# Designing a minibinder for an archaeal archease

A methionine on a beta strand, between a glutamine and a phenylalanine, marked the middle of the binding site on this archease domain-containing protein from Archaea. An acidic loop followed the strand, and a short helix lay nearby. The binder was a helical protein of 80 residues. All structures and binding outcomes here were predicted by computation, and none was measured.

Target sequence: MSAWTRPTTADIGLRVFSSSLDNLFCETTTGMQNLLMTKDSKVNINSIIRHSSQWNVSLRKNGTSDYEILLVKWLEEVLYRNEVHEEFLCELQIMIFDDDEYLNCNAQVDWVDSKLVEKGVEIKAVTSHELIIEQLKENQELGSKWEEVPSFVGPGWYCDIVFDI

Starting binder: SREEQRRQARREMGAGLRQMSEAKRRRFVKNKFGADAPAFDDVDPSDPDAVLERIMERLAGYDPLFALQFAAQIAAVVLA

Predicted complex (target, then binder):
Amino acid sequence: MSAWTRPTTADIGLRVFSSSLDNLFCETTTGMQNLLMTKDSKVNINSIIRHSSQWNVSLRKNGTSDYEILLVKWLEEVLYRNEVHEEFLCELQIMIFDDDEYLNCNAQVDWVDSKLVEKGVEIKAVTSHELIIEQLKENQELGSKWEEVPSFVGPGWYCDIVFDI
Amino acid sequence: SREEQRRQARREMGAGLRQMSEAKRRRFVKNKFGADAPAFDDVDPSDPDAVLERIMERLAGYDPLFALQFAAQIAAVVLA
Repeated sequence: MSAWTRPTTADIGLRVFSSSLDNLFCETTTGMQNLLMTKDSKVNINSIIRHSSQWNVSLRKNGTSDYEILLVKWLEEVLYRNEVHEEFLCELQIMIFDDDEYLNCNAQVDWVDSKLVEKGVEIKAVTSHELIIEQLKENQELGSKWEEVPSFVGPGWYCDIVFDI
Repeated sequence: SREEQRRQARREMGAGLRQMSEAKRRRFVKNKFGADAPAFDDVDPSDPDAVLERIMERLAGYDPLFALQFAAQIAAVVLA
């Protein structure tokens, strides 16, 4: 026998468009959290008691601003908080600070007890493969490769991201 | 209160921005607002009150703790 069935992991992707980088991070985060929840949980989560925290990640710059790496680091923190601390993020505000030495993603987060959230999907990893964050100029068009995803027209920011589930 | 925190942060930011040299204010506006740098292209960094008002516009709708974070960053630049 010289052939084996290889494991198949369903990948799931998002395309996100927003008017600012801060909101792009917020919308990508809520998009990821929505992938985890069942339909019933998305409705019921609004009646669960919320807690507030500050969650922060930092990335030391190597001569350039790498917002893709910062986003991965942030989304990994969100997954870590859910998996290890049972803190399921449901709402957030993000401000990104970009100085000479660091990129910082500072978040004010509302979270709920993860045990009270029914999940239909597990995200094993945030991938950097095919991850794009780019700014669209005024009147620049971003066409869709997928029937279910609309086209967008700048100005704004977009993100393409793939999760390993 | 949240309103008091916002007023306090605004006063501290204003005082700190006035203490900065124009060169430090130019670097602060560029370096601290990387992704939003185009939003500050029309702000005169020689006018610290104009810089403050643009920061307060960016903070609209944000939790007041973000204003405190800005105030702390400005203070760090003044002390450096």

Each variant was made from the best design so far and compared with it.

## The loop beside target L21

The first variant changed A to P at position 35, F to I at position 70 and A to F at position 71. Binder A35, in a loop, had touched target L21. In helix 5, F70 had rested on target M95 and F97, while A71 had no consistent partner. Predicted binding was stronger, and all three changes were carried forward.

P35 reached target Y67 and W157 as well as L21, and binder D36 gained hydrogen bonds to W157 and the L21 backbone. I70 kept the old contacts, and F71 added none. Proline may have stiffened the loop while fitting against the aromatic rings, but its contribution was not isolated.

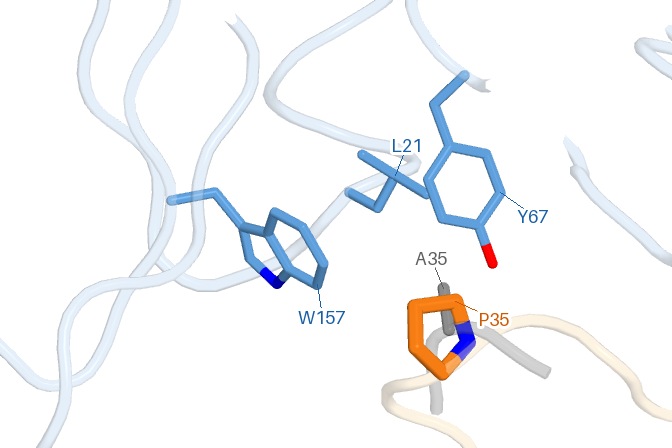
A to P at position 35 near target L21, Y67 and W157, with the old side chain gray, the new one orange and target residues blue. Only one of the repeated predictions is pictured each time, with dashes for its possible hydrogen bonds; the text counts only contacts that most of the models share.

Next came R to Y at position 27, P to E at position 35 and D to L at position 63. Binder R27 had formed a salt bridge with target D100, P35 had nestled against L21, Y67 and W157, and the backbone of D63 had hydrogen-bonded to Q93. The combination was expected to hurt greatly and was dropped. The binder could not be placed reliably. Losing the salt bridge, putting a charge on a hydrophobic patch and disturbing the loop at 63 were all possible causes.

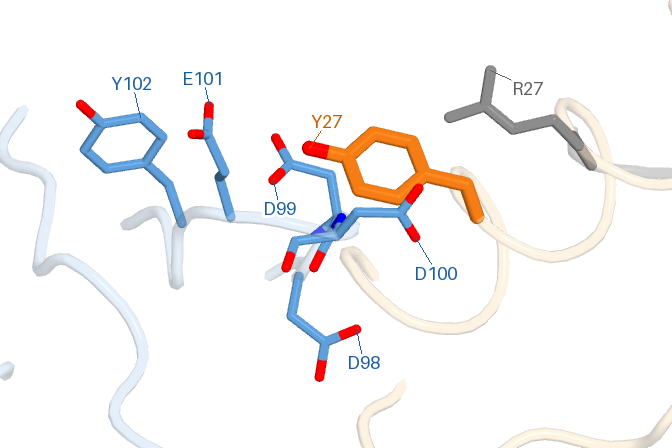
R to Y at position 27, laid onto the earlier pose near target D98, D99 and D100.

## The strand edge and the neighbouring helix

In helix 2, K was changed to L at position 32. The lysine had lain against target D98 and shared a backbone hydrogen bond with it. This was expected to help, and the variant became the best design so far. L32 only grazed target M95, I96 and F97, while binder N31 took over the backbone bond to D98 and also bonded to D100. Leucine may have suited the hydrophobic strand and let the helix settle differently.

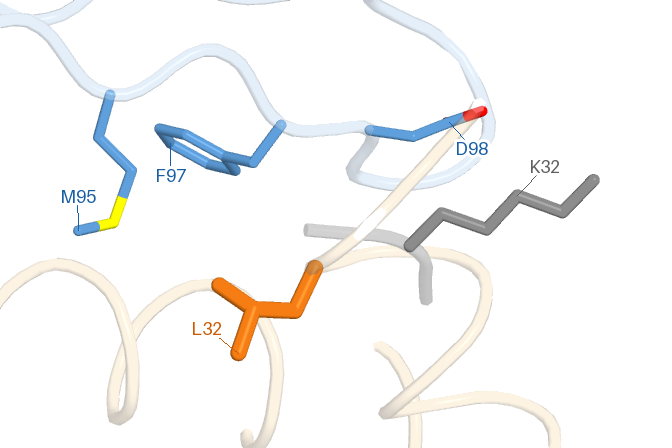
K to L at position 32, beside target M95, F97 and D98.

In helix 4, R was changed to S at position 58, where the arginine had made a salt bridge with target D22. Predicted binding became much stronger, and the serine was kept. S58 had no lasting contact with the target, and binder Y62 lost a hydrogen bond to D22. Elsewhere, binder N31, D36 and F66 gained contacts with target D98, W157 and Q93, respectively. Removing a long side chain may have eased the fit, though the contacts did not explain so large a gain.

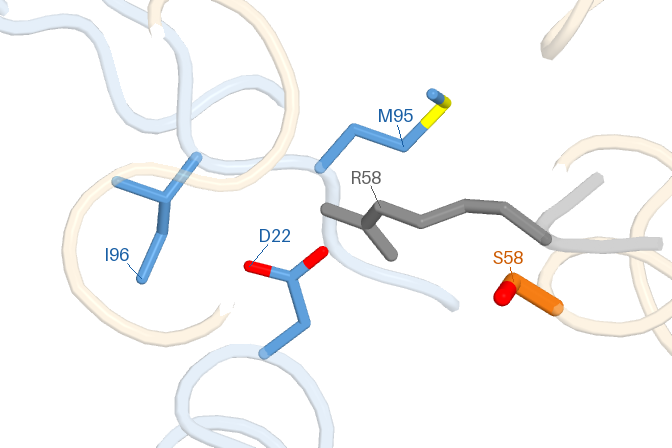
R to S at position 58, near target D22, M95 and I96.

The following variant changed D to E at position 36, in helix 3. The aspartate had leaned on target W157 and hydrogen-bonded to it and to the L21 backbone. Predicted binding was about the same, so D36 stayed. Glutamate kept both bonds and touched target S20, while binder P35 lost touch with L21. Either acid apparently could serve as the acceptor.

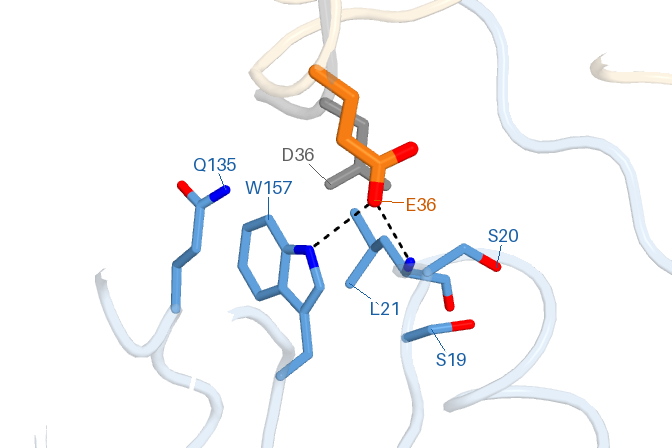
D to E at position 36, with target S20, L21 and W157.

## The sheet face and the acidic loop

One variant combined N to H at position 31, Y to F at position 62 and I to W at position 70. Binder N31 had bonded to target D98 and D100. Y62 had covered target Q93, I94 and M95 and bonded to the I94 backbone, and I70 had touched M95, F97 and N106. Predicted binding was far weaker, and the set was discarded. No dependable pose emerged. The missing tyrosine hydroxyl or a crowded tryptophan could have been responsible, and histidine could not be excluded.

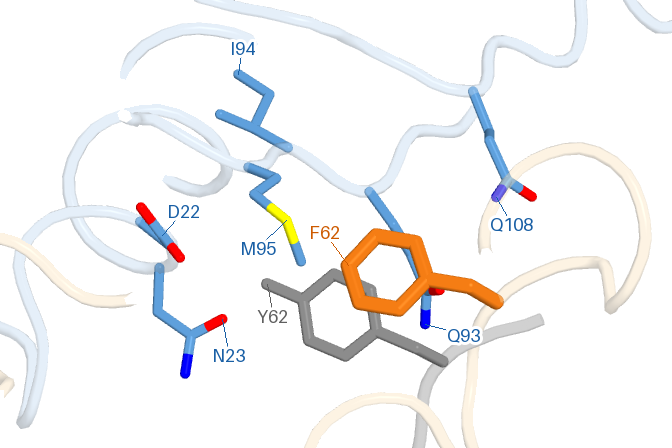
Y to F at position 62, near target Q93, I94 and M95.

F was then changed to L at position 66, in helix 5. The ring had spread across target Q54, Q93, M95, N106, A107 and Q108. The change was expected to hurt badly, so F66 remained. The model found no convincing placement, suggesting that a smaller, branched side chain could not replace a flat ring on this broad surface.

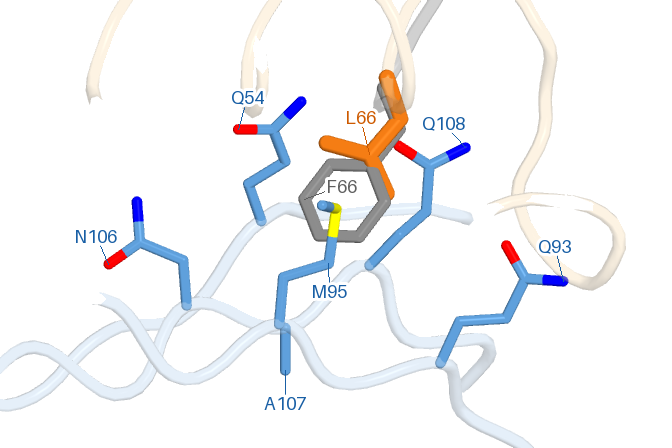
F to L at position 66, laid onto the earlier pose among target Q54, Q93, M95, N106, A107 and Q108.

Another variant changed N to K at position 31, which had contacted target D98 and hydrogen-bonded to its backbone and to D100. Predicted binding hardly moved, and N31 was retained. Lysine preserved the backbone pairing with D98 and formed a salt bridge with D100, but gave up the other bond to D98. One polar interaction seemed to have been traded for another.

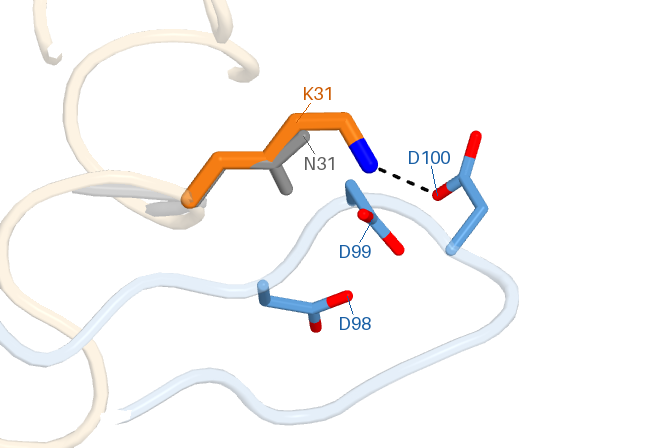
N to K at position 31, beside target D98, D99 and D100.

In the loop before helix 5, D was changed to F at position 63. The aspartate had bonded to target Q93 through its backbone, and had touched and bonded to Q108. Much weaker binding was predicted, and the change was rejected. The binder's position became uncertain. A large nonpolar ring probably suited these glutamines poorly, and the aspartate may also have shaped the loop.

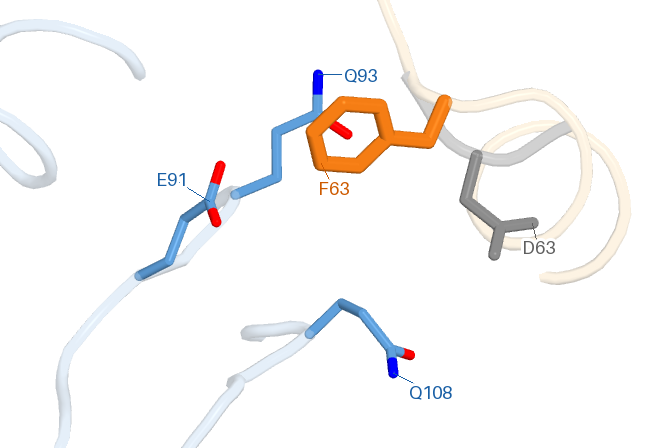
D to F at position 63, near target E91, Q93 and Q108.

## Around the M95 and F97 patch

A was changed to R at position 60, a loop residue with no regular target contact. This was expected neither to help nor to hurt, and A60 stayed. Arginine found no steady partner either, which likely explained the tolerance.

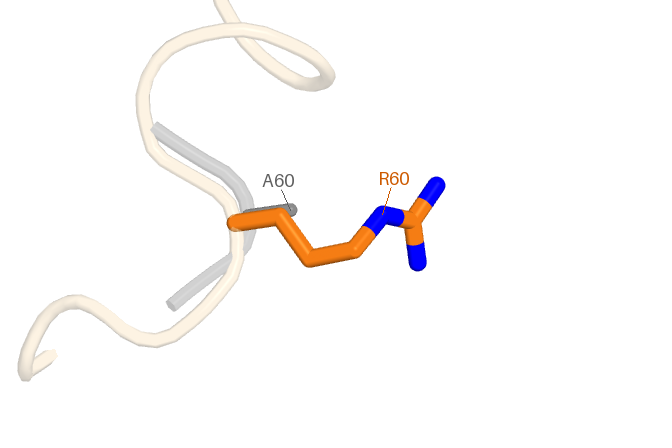
A to R at position 60, with no target residue close enough to draw.

Next, L was changed to M at position 32, where leucine had brushed target M95, I96 and F97. Predicted binding was essentially unchanged, so leucine remained. Methionine made the same light contacts, suggesting that a similarly sized hydrophobic side chain was enough.

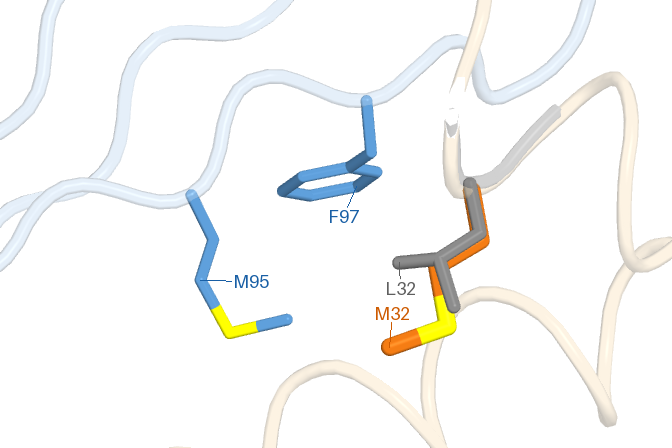
L to M at position 32, near target M95 and F97.

In helix 5, Q was changed to F at position 73. The glutamine had rested against target F97. Predicted binding fell sharply, and the variant was set aside. With no trustworthy pose, the cause was unclear. A rigid ring may have been too bulky beside F97, or too nonpolar near the acidic loop.

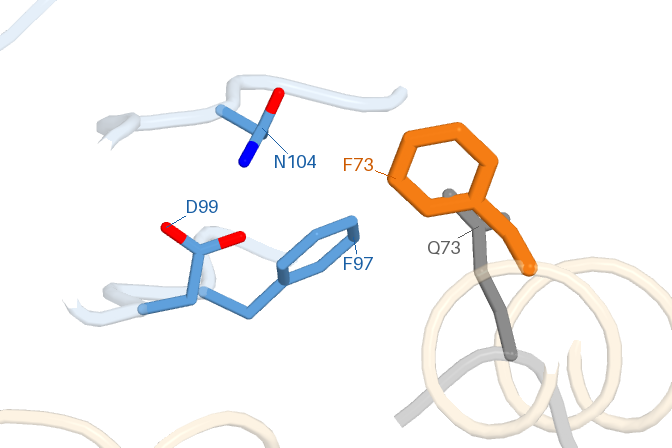
Q to F at position 73, near target F97, D99 and N104.

A further variant changed R to K at position 27, L to F at position 32 and Y to W at position 62. Binder R27 had paired with target D100, L32 had skimmed M95 through F97, and Y62 had lain along Q93 through M95, bonding to the I94 backbone. Binding was predicted to be weaker, and none of these changes was kept.

K27 preserved the salt bridge, and F32 pressed on target M95. W62 extended to target A107 and Q108 but lost the I94 bond, while the backbone bonds of binder G61 and D63 moved from Q93 to Q108. The larger rings may have displaced the loop, although no single change could be blamed.

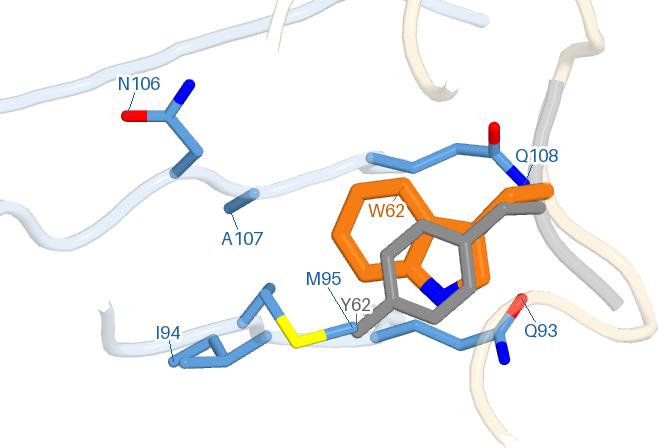
Y to W at position 62, with the old binder laid onto the new pose near target Q93, I94, M95 and Q108.

## The glutamines of the sheet

R to I at position 27 was tried with D to P at position 63 and F to E at position 66. Binder R27 had paired with target D100, D63 had bonded to Q93 and Q108, and F66 had covered the sheet between Q54 and Q93. Together they were expected to hurt severely and were not adopted. The complex could not be modelled with confidence. The earlier single changes made positions 63 and 66 plausible causes.

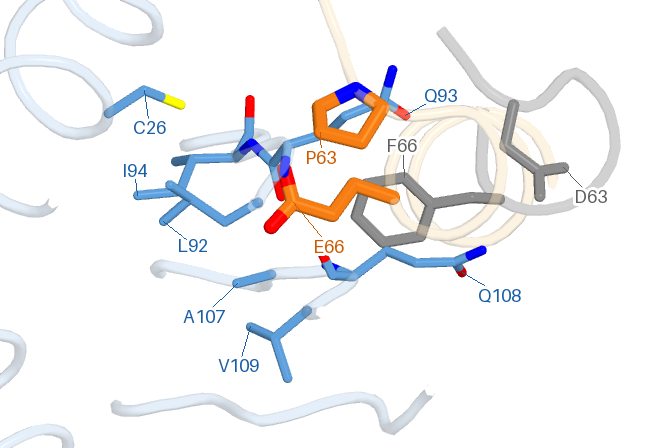
F to E at position 66 and D to P at position 63, laid onto the earlier pose near target Q93, A107 and Q108.

F was also changed to S at position 66, replacing the ring that had touched target Q54, Q93, M95 and N106 through Q108. Predicted binding was far weaker, so phenylalanine stayed. No reliable pose was found. As with leucine, the likely problem was too little coverage of the sheet.

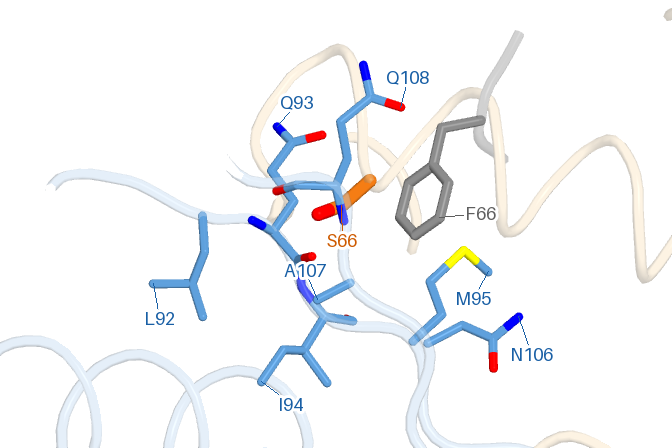
F to S at position 66, laid onto the earlier pose near target Q93, M95, N106 and Q108.

In helix 5, Q was changed to R at position 69, which had hydrogen-bonded to target Q54. Predicted binding stayed about level, and Q69 was kept. Arginine held the bond and also lay against Q54, while binder F66 lost its contact there, perhaps cancelling any benefit.

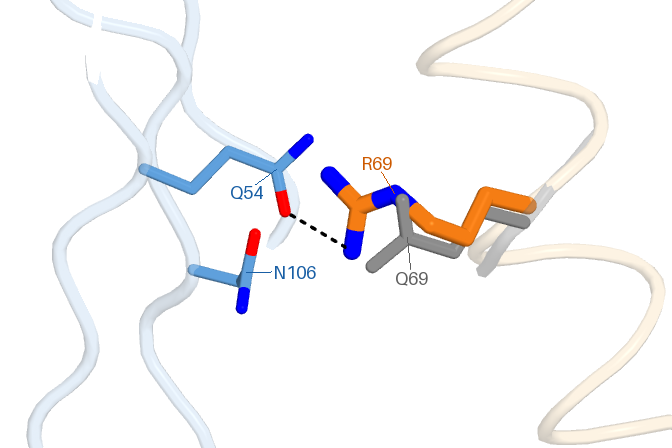
Q to R at position 69, beside target Q54 and N106.

## What the target wanted from a binder

The best design overall carried P35, I70, F71, L32 and S58. Its predicted binding was far stronger than that of the starting binder, and its interface was modelled with confidence.

Final binder: SREEQRRQARREMGAGLRQMSEAKRRRFVKNLFGPDAPAFDDVDPSDPDAVLERIMESLAGYDPLFALQIFAQIAAVVLA

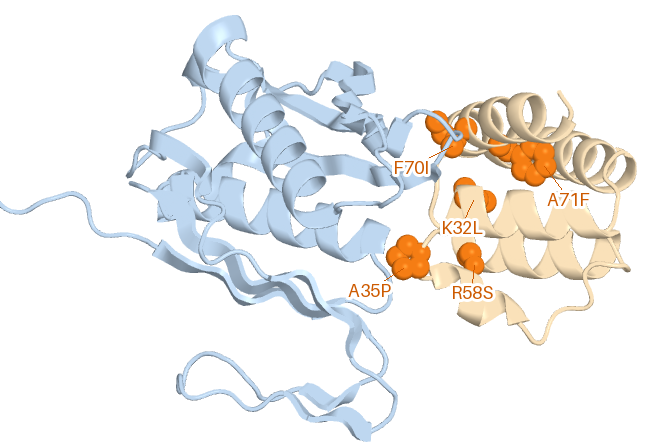
The final complex, with the target pale blue, the binder pale orange and side chains that differ from the start shown as orange spheres.

The predictions favored a broad hydrophobic contact on the sheet, bordered by hydrogen bonds. At the centre, they favored phenylalanine at binder position 66, aspartate at 63 beside target Q93 and Q108, and glutamine over phenylalanine at 73. Binder Y62 and I70 covered target M95 in the best model, but neither was tested alone.

Toward the edges, the predictions favored leucine or methionine at binder position 32 and serine over arginine at 58, despite the lost salt bridge. Proline at 35 fitted target L21, Y67 and W157, though it was introduced with other changes. Either acid served at 36, asparagine or lysine at 31, and glutamine or arginine at 69. The changes to avoid, according to the models, were shrinking the ring at 66, placing a bulky nonpolar side chain at 63 or 73, and probably enlarging residues in ways that shifted the binder loop off target Q93.